Engineer: The target is a bacterial KaiB domain-containing protein, with this sequence: MATYALKLYVTGQTPRSERAIANLQMLCENQLQGQYQLIIVDVLEFPGLAEEEKIIATPTLIKELPPPLRRIIGDLSDSTEVLSGLDIHRFGPSVPGNLADRPQGDA

The starting binder is a nanobody: EVQLVESGGGLVQPGRSLTLSCAASGFSSIRAIMGWYRQAPGKQRELVAAILDGGTKYADSVKGRFTISRDNAKNSIYLQMNSLRPEDTALYYCAAGYNAPKSPDYWGQGTQVTVSS

Structure prediction before any mutation:
């Protein structure tokens, strides 16, 4: 059972930050189905953490678990690019009608 | 259900120390932003300290005197308050959230700290 540990760094409460948060929440609900832990960090409140993790731009999304550590910069609007960049594999793109690619059917 | 239960408040003389504790349940505090807020009579609630992973943030008025810490095994946070002053008198709340740009999502009931001669 894999639980994805995700951390999103943003800078302040701006439209850019809100867009990235909304895109990530939608991606997590649609693609990870409750098998995730998400935290959103404002670099203005925790600049030391951002420095230690070498955050050079925001928004930055980091997958800490499962290994390997991966990160993506941007507003996270393309879920396929985000999942690929984080090395998150949920059987890849679904093949319509293929029972081997029906994780939702197990419910 | 998320619960935050503070303890450790009391009446102390200026210059003395207290340690506040907050036990969390119903969520993993390891991956939460945890913090202490305080509200003195007639004033607005204010941040005292917050912790996320190994990162900490303190209000300017308490830097060097207060230390926030977390015990992951006990799902708890602590506030070590040294060199207490009368102006530290307040109701202290434990709080938790997952979204740092916003106010905390969960609050405890508060524990009273009174610093008086």

Where do they meet?

Analyst: Every structure and binding outcome here is a computer prediction, not a measurement. Numbering runs sequentially along each chain. The site centers on the target's strand from Q37 to D42, along with E45, F46 and L49. In the binder's CDR3, Y98 and A100 form backbone hydrogen bonds with target I40. Binder I33 and L52 cover a hydrophobic patch around target I39 and F46, while binder R31 and D53 form salt bridges with target E64 and K7, respectively.

Engineer: Does G97R hurt binding?

Analyst: No, it is predicted to help. Glycine at this CDR3 position has no steady contact, whereas arginine reaches the target's acidic E45 and forms a salt bridge. That apparently outweighs the contacts binder N99 and A100 lose with target I40 and V41. This candidate becomes the working design.

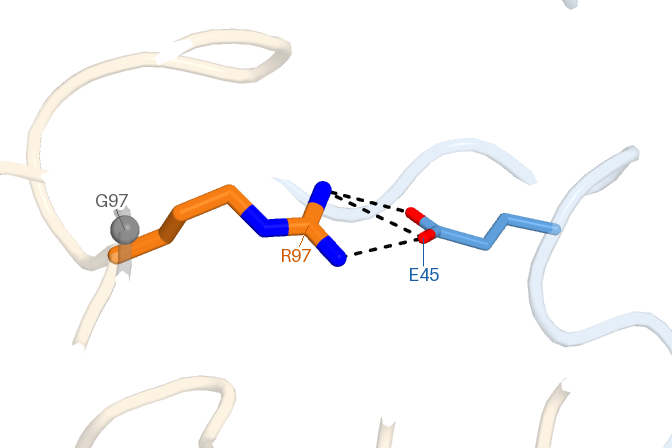
G97R is shown near target E45, with the old side chain in gray, the new one in orange and target residues in blue. Here and below, any dashes link polar atoms that lie close in one sampled model; the text follows the consensus of the predictions, so the two can differ.

Engineer: I need a binder at least as good as the working design. Does S29R clear that bar?

Analyst: Yes, and it surpasses it in the prediction. Neither serine nor arginine at this CDR1 position touches the target consistently, so the contacts don't explain the gain. The edit is kept.

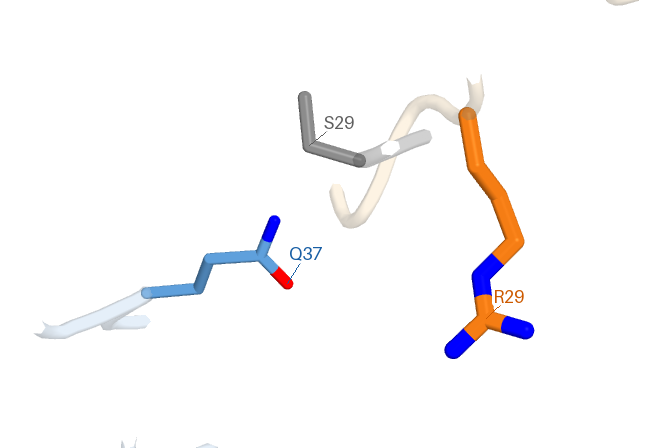
S29R is shown with target Q37.

Engineer: Would D53F hurt the binder's grip on the target?

Analyst: Yes, predicted binding weakens greatly. In the working design, this CDR2 aspartate only grazes target K7 and L49. With phenylalanine the binder cannot be placed reliably, so blaming added bulk or lost charge is conjecture. D53 stays.

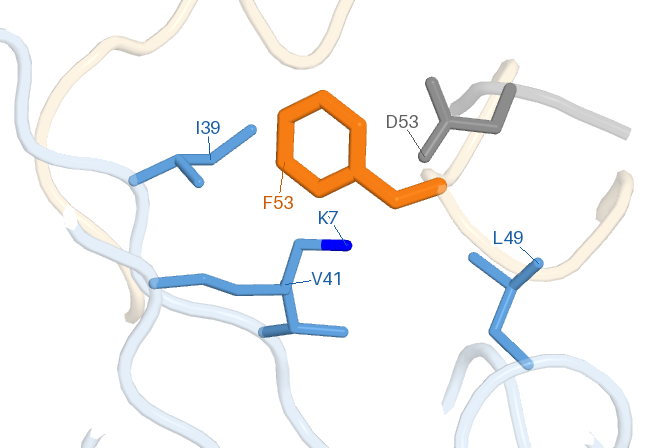
D53F is laid onto the earlier design's pose, beside target K7, I39, V41 and L49.

Engineer: Is binding lost with R97G?

Analyst: Yes, computed binding declines sharply. Returning to glycine removes the salt bridge to target E45. Binder N99 and A100 regain their contacts with target I40, but these seem a poor substitute, and R97 stays.

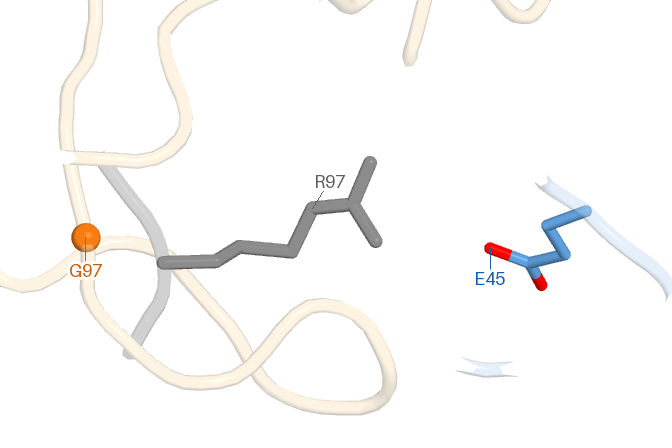
R97G is shown with target E45.

Engineer: Does R97S hurt binding?

Analyst: Yes, it is predicted to hurt badly. Serine is short and neutral, so it presumably cannot replace arginine's pairing with target E45. The modelled complex is too uncertain to show what it does instead.

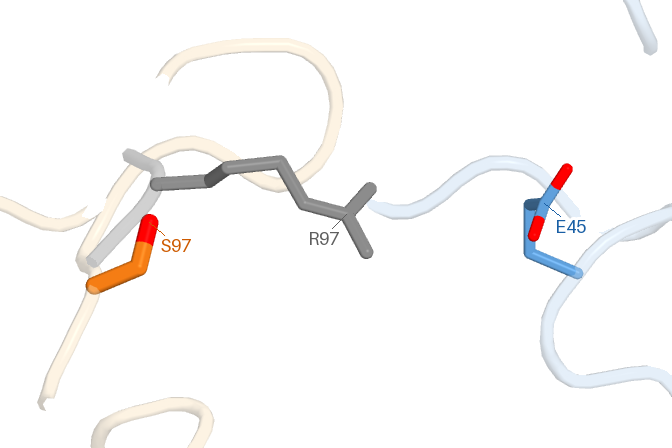
R97S is shown with target E45.

Engineer: Is the D53L candidate at least as good as the working design?

Analyst: No, it is predicted to fall far short, and no dependable pose emerges. Leucine is much nearer aspartate's size than phenylalanine is, which suggests that losing the acidic group near target K7 matters more than bulk.

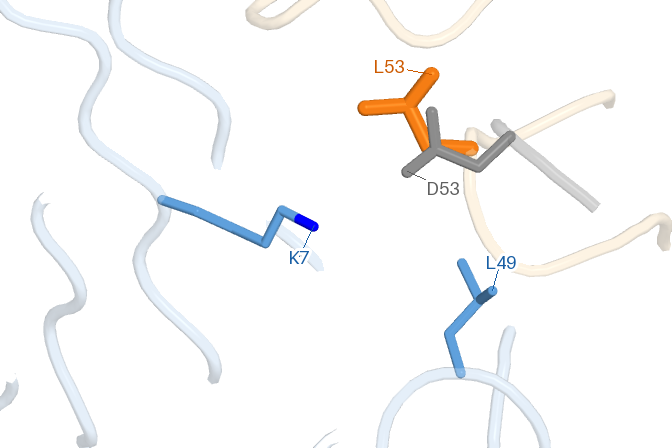
D53L is laid onto the earlier design's pose, beside target K7 and L49.

Engineer: Would R31M hurt the binder's grip?

Analyst: Yes, it is expected to weaken binding. This CDR1 arginine pairs with target E64, though it also sits near the positive K7. Methionine removes both attraction and repulsion, and only brushes target A5, L6, Q37, I39 and E64. The salt bridge appears worth the nearby like charge, so R31 stays.

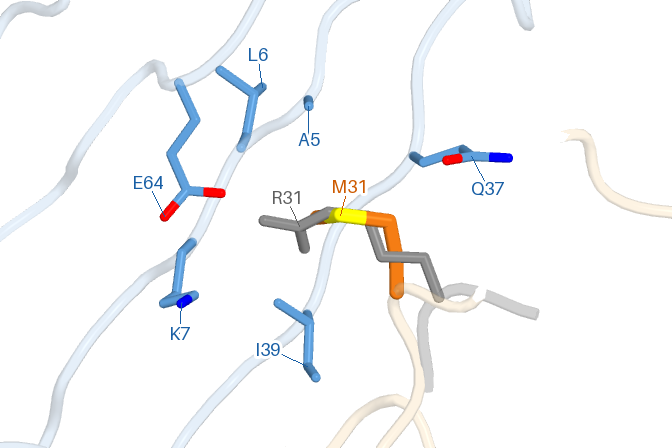
R31M is shown among target A5, L6, K7, Q37, I39 and E64.

Engineer: Is binding lost with R97Y?

Analyst: Yes, predicted binding drops steeply. Tyrosine is large but offers no positive charge to target E45, and the binder's placement becomes uncertain. Filling the space does not seem to be enough.

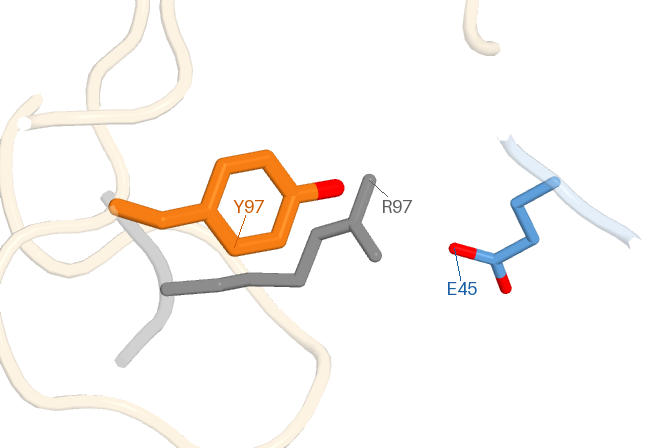
R97Y is shown with target E45.

Engineer: Does K57N hurt binding?

Analyst: No, predicted binding is essentially unchanged. The CDR2 lysine rests against target E45. Asparagine does too, and adds a hydrogen bond to that residue's backbone, while binder P101 loses contact with target I40. The working design keeps K57.

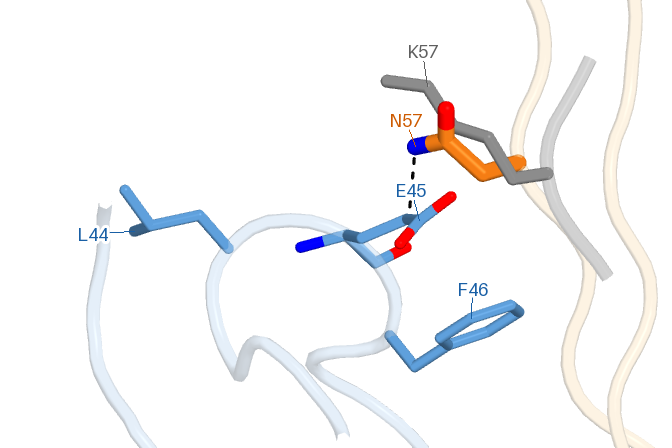
K57N is shown with target L44, E45 and F46.

Engineer: Does I33E at least match the working design?

Analyst: No, it falls far short in the prediction. The CDR1 isoleucine lies against target I39 and F46, and glutamate keeps only F46. The binder shifts, gaining contacts with target L38 and I39 through other residues, but its R31 loses the bridge to E64 and its L52 leaves L49. A charge on this hydrophobic patch is probably costly.

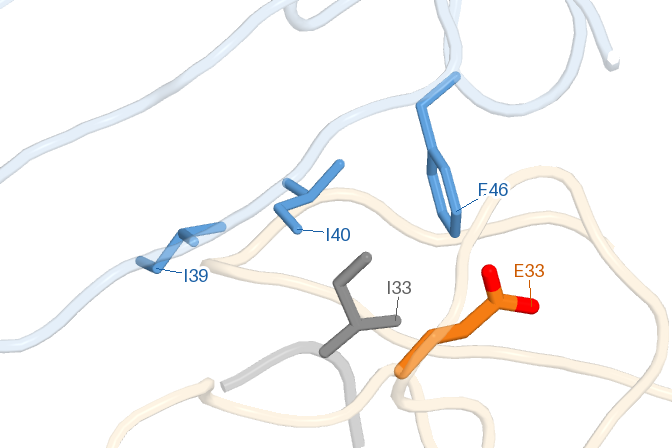
I33E is shown with target I39, I40 and F46.

Engineer: Would D53A hurt the binder's grip?

Analyst: Yes, modelled binding is much weaker, again without a trustworthy pose. Small, medium and large nonpolar replacements all fare badly. That points to a need for aspartate's charge or polarity, although its light contacts with target K7 and L49 hardly explain so large an effect.

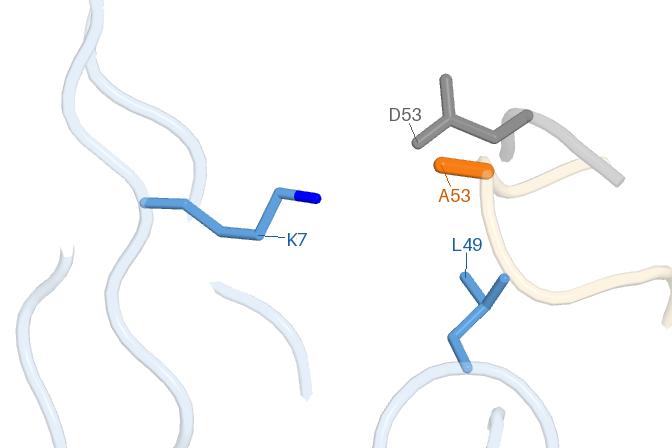
D53A is laid onto the earlier design's pose, beside target K7 and L49.

Engineer: Is binding lost with K102R?

Analyst: No, a gain is predicted. Lysine at this CDR3 position touches target Q13. Arginine keeps that contact, lies against E45 and forms salt bridges with D42 and E45. The charge is the same, so its longer reach and broad guanidinium group probably make the difference. The edit joins the working design.

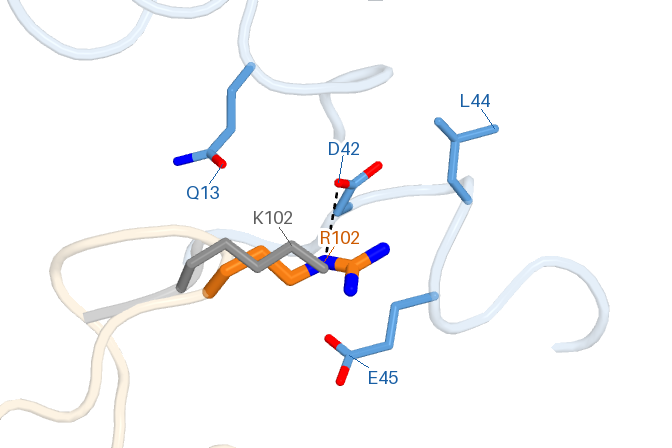
K102R is shown with target Q13, D42, L44 and E45.

Engineer: Does R97K hurt binding?

Analyst: Yes, the predicted loss is large, even though lysine still bridges to target E45. Binder Y98 loses its backbone bond to target I40, binder R102 trades E45 for E18, and binder N99 gains a bond to the backbone of L38. Charge alone seems insufficient, and arginine's shape may help hold CDR3 in place. R97 stays.

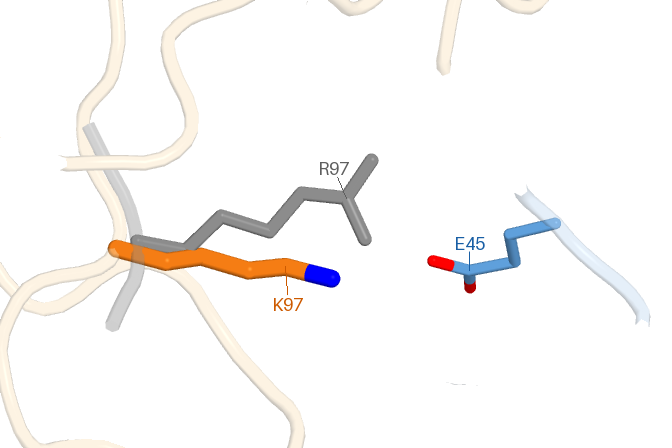
R97K is shown with target E45.

Engineer: I need at least the working design's binding. Does P101F clear that bar?

Analyst: Yes, it is predicted to surpass it. The CDR3 proline touches target I21 and I40, while phenylalanine spreads across V10, G12, Q13, I21 and D42. Binder N99 loses a hydrogen bond with target Q25, and binder R102 loses its bridge to D42 and its packing against E45. Binder R31 gains contact with target A5, and D53 comes near the acidic E53 and E64. The ring's broader packing likely outweighs the costs, and the edit is carried forward.

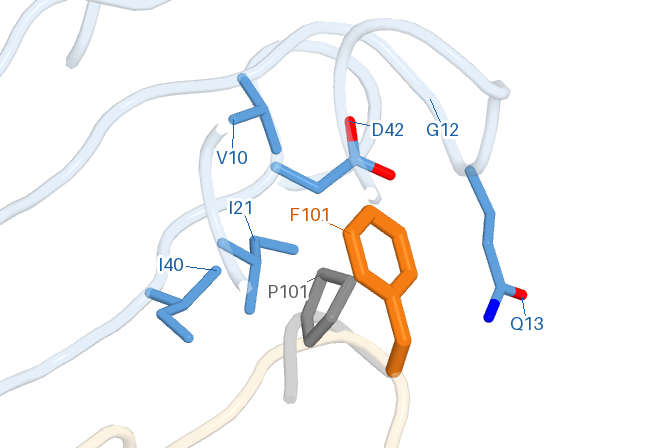
P101F is shown among target V10, G12, Q13, I21, I40 and D42.

Engineer: Would K57R hurt the binder's grip?

Analyst: No, binding is expected to hold steady. Arginine keeps lysine's contact with target E45 and adds a salt bridge. That may bring little because binder R97 already pairs with E45. K57 stays.

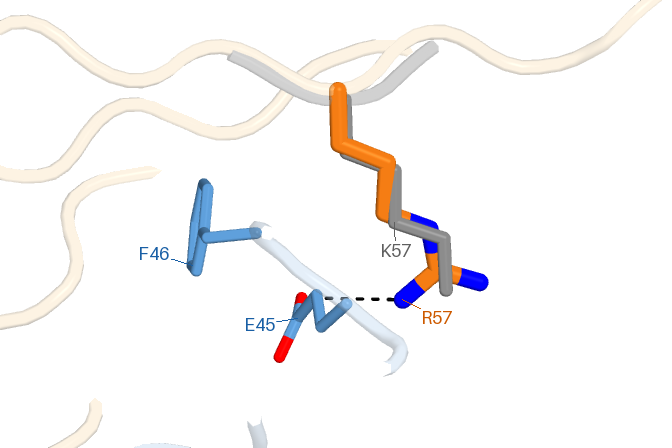
K57R is shown with target E45 and F46.

Engineer: Is binding lost with L52I?

Analyst: No, it is preserved in the prediction. The CDR2 leucine covers target I39, V41, F46 and L49. Isoleucine keeps only V41 and F46, and binder I33 also loses I39. New contacts may compensate: binder D53 bonds to target Y9, and both D53 and G54 engage target E53. The working design keeps L52.

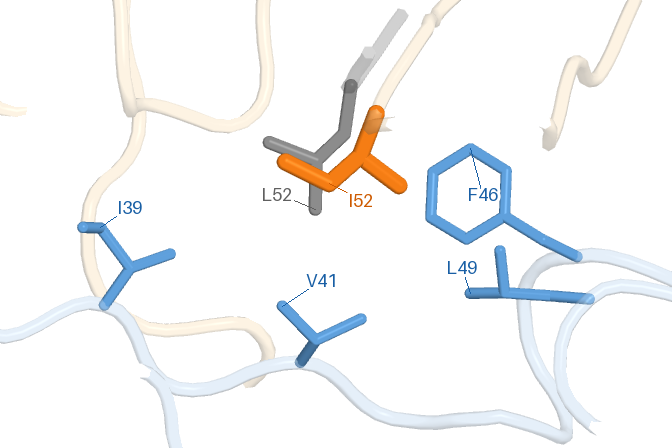
L52I is shown with target I39, V41, F46 and L49.

Engineer: Does A100K hurt binding?

Analyst: Yes, it is predicted to hurt. Lysine keeps this CDR3 position's backbone bond to target I40 and its contact with D42, but swaps V41 for E45, without a salt bridge. Although binder F101 gains contact with I40, alanine's close fit against the strand seems preferable, and A100 stays.

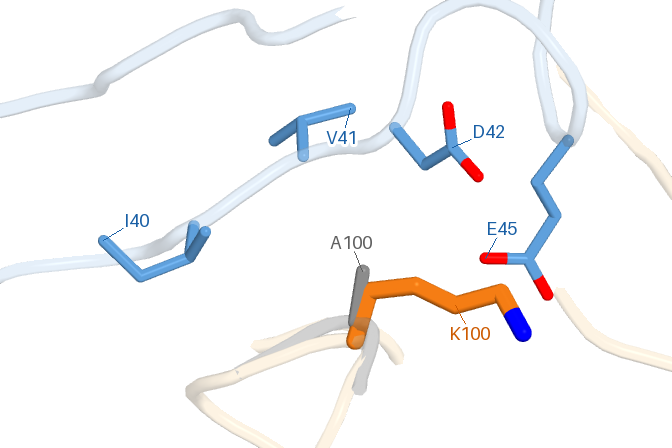
A100K is shown with target I40, V41, D42 and E45.

Engineer: Is the G54D candidate at least as good as the working design?

Analyst: Yes, it matches it in computed binding. The CDR2 glycine only skims target L49. Aspartate sits near target E52, a like charge, with no evident penalty, perhaps because water screens the repulsion. The edit is not carried forward.

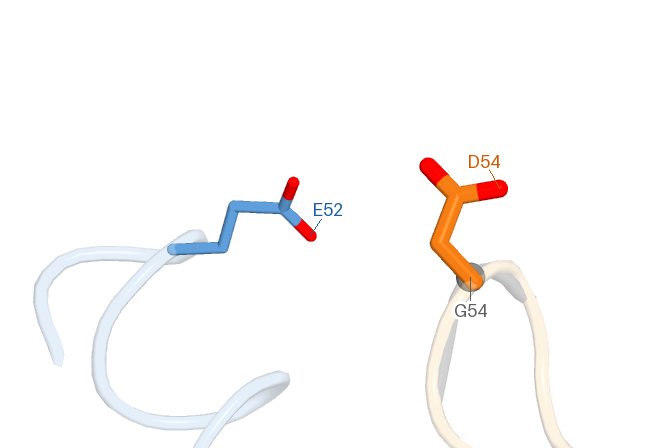
G54D is shown with target E52.

Engineer: Would N99Y hurt the binder's grip?

Analyst: Yes, predicted binding weakens. The CDR3 asparagine rests on target I40, and tyrosine touches both I40 and L38. The contacts don't account for the decline, and N99 stays.

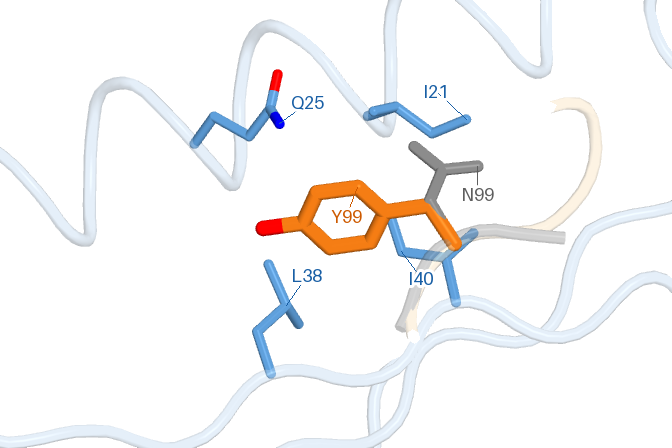
N99Y is shown with target I21, Q25, L38 and I40.

Engineer: Which candidate is best overall?

Analyst: The one carrying S29R, G97R, P101F and K102R. It is predicted to bind far better than the start, with a confidently modelled interface. Its sequence is: EVQLVESGGGLVQPGRSLTLSCAASGFSRIRAIMGWYRQAPGKQRELVAAILDGGTKYADSVKGRFTISRDNAKNSIYLQMNSLRPEDTALYYCAARYNAFRSPDYWGQGTQVTVSS

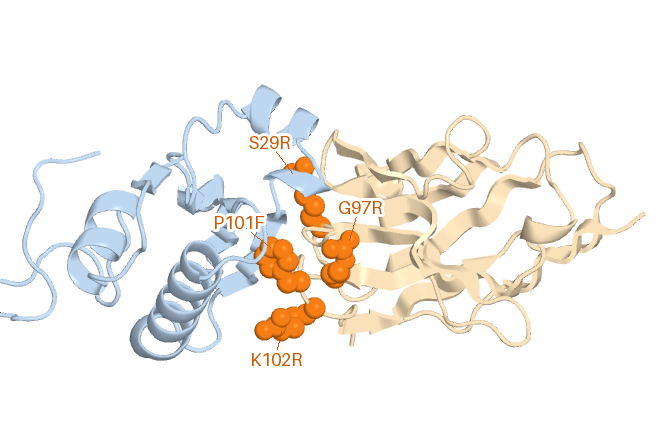
The whole final complex is shown with the target in pale blue, the binder in pale orange and the side chains that differ from the start as orange spheres.

Engineer: What does this target want from a binder?

Analyst: The predictions favor a CDR3 that pairs its backbone with target I40 through Y98 and A100, with arginine at 97 facing target E45 and phenylalanine at 101 spreading over V10 and I21. They also favor arginine at 102 and 29, though neither is among the final design's main contacts.

Outside CDR3, they favor hydrophobic side chains at binder 33 and 52 for the patch around target I39 and F46, arginine at 31 for target E64, and aspartate at 53 near target K7. Binder positions 54 and 57 tolerate the edits tried.

They argue against replacing R97, even with lysine, making 53 nonpolar, putting an acid at 33, removing the charge at 31, or using tyrosine at 99 or lysine at 100. An added contact does not by itself mean better predicted binding.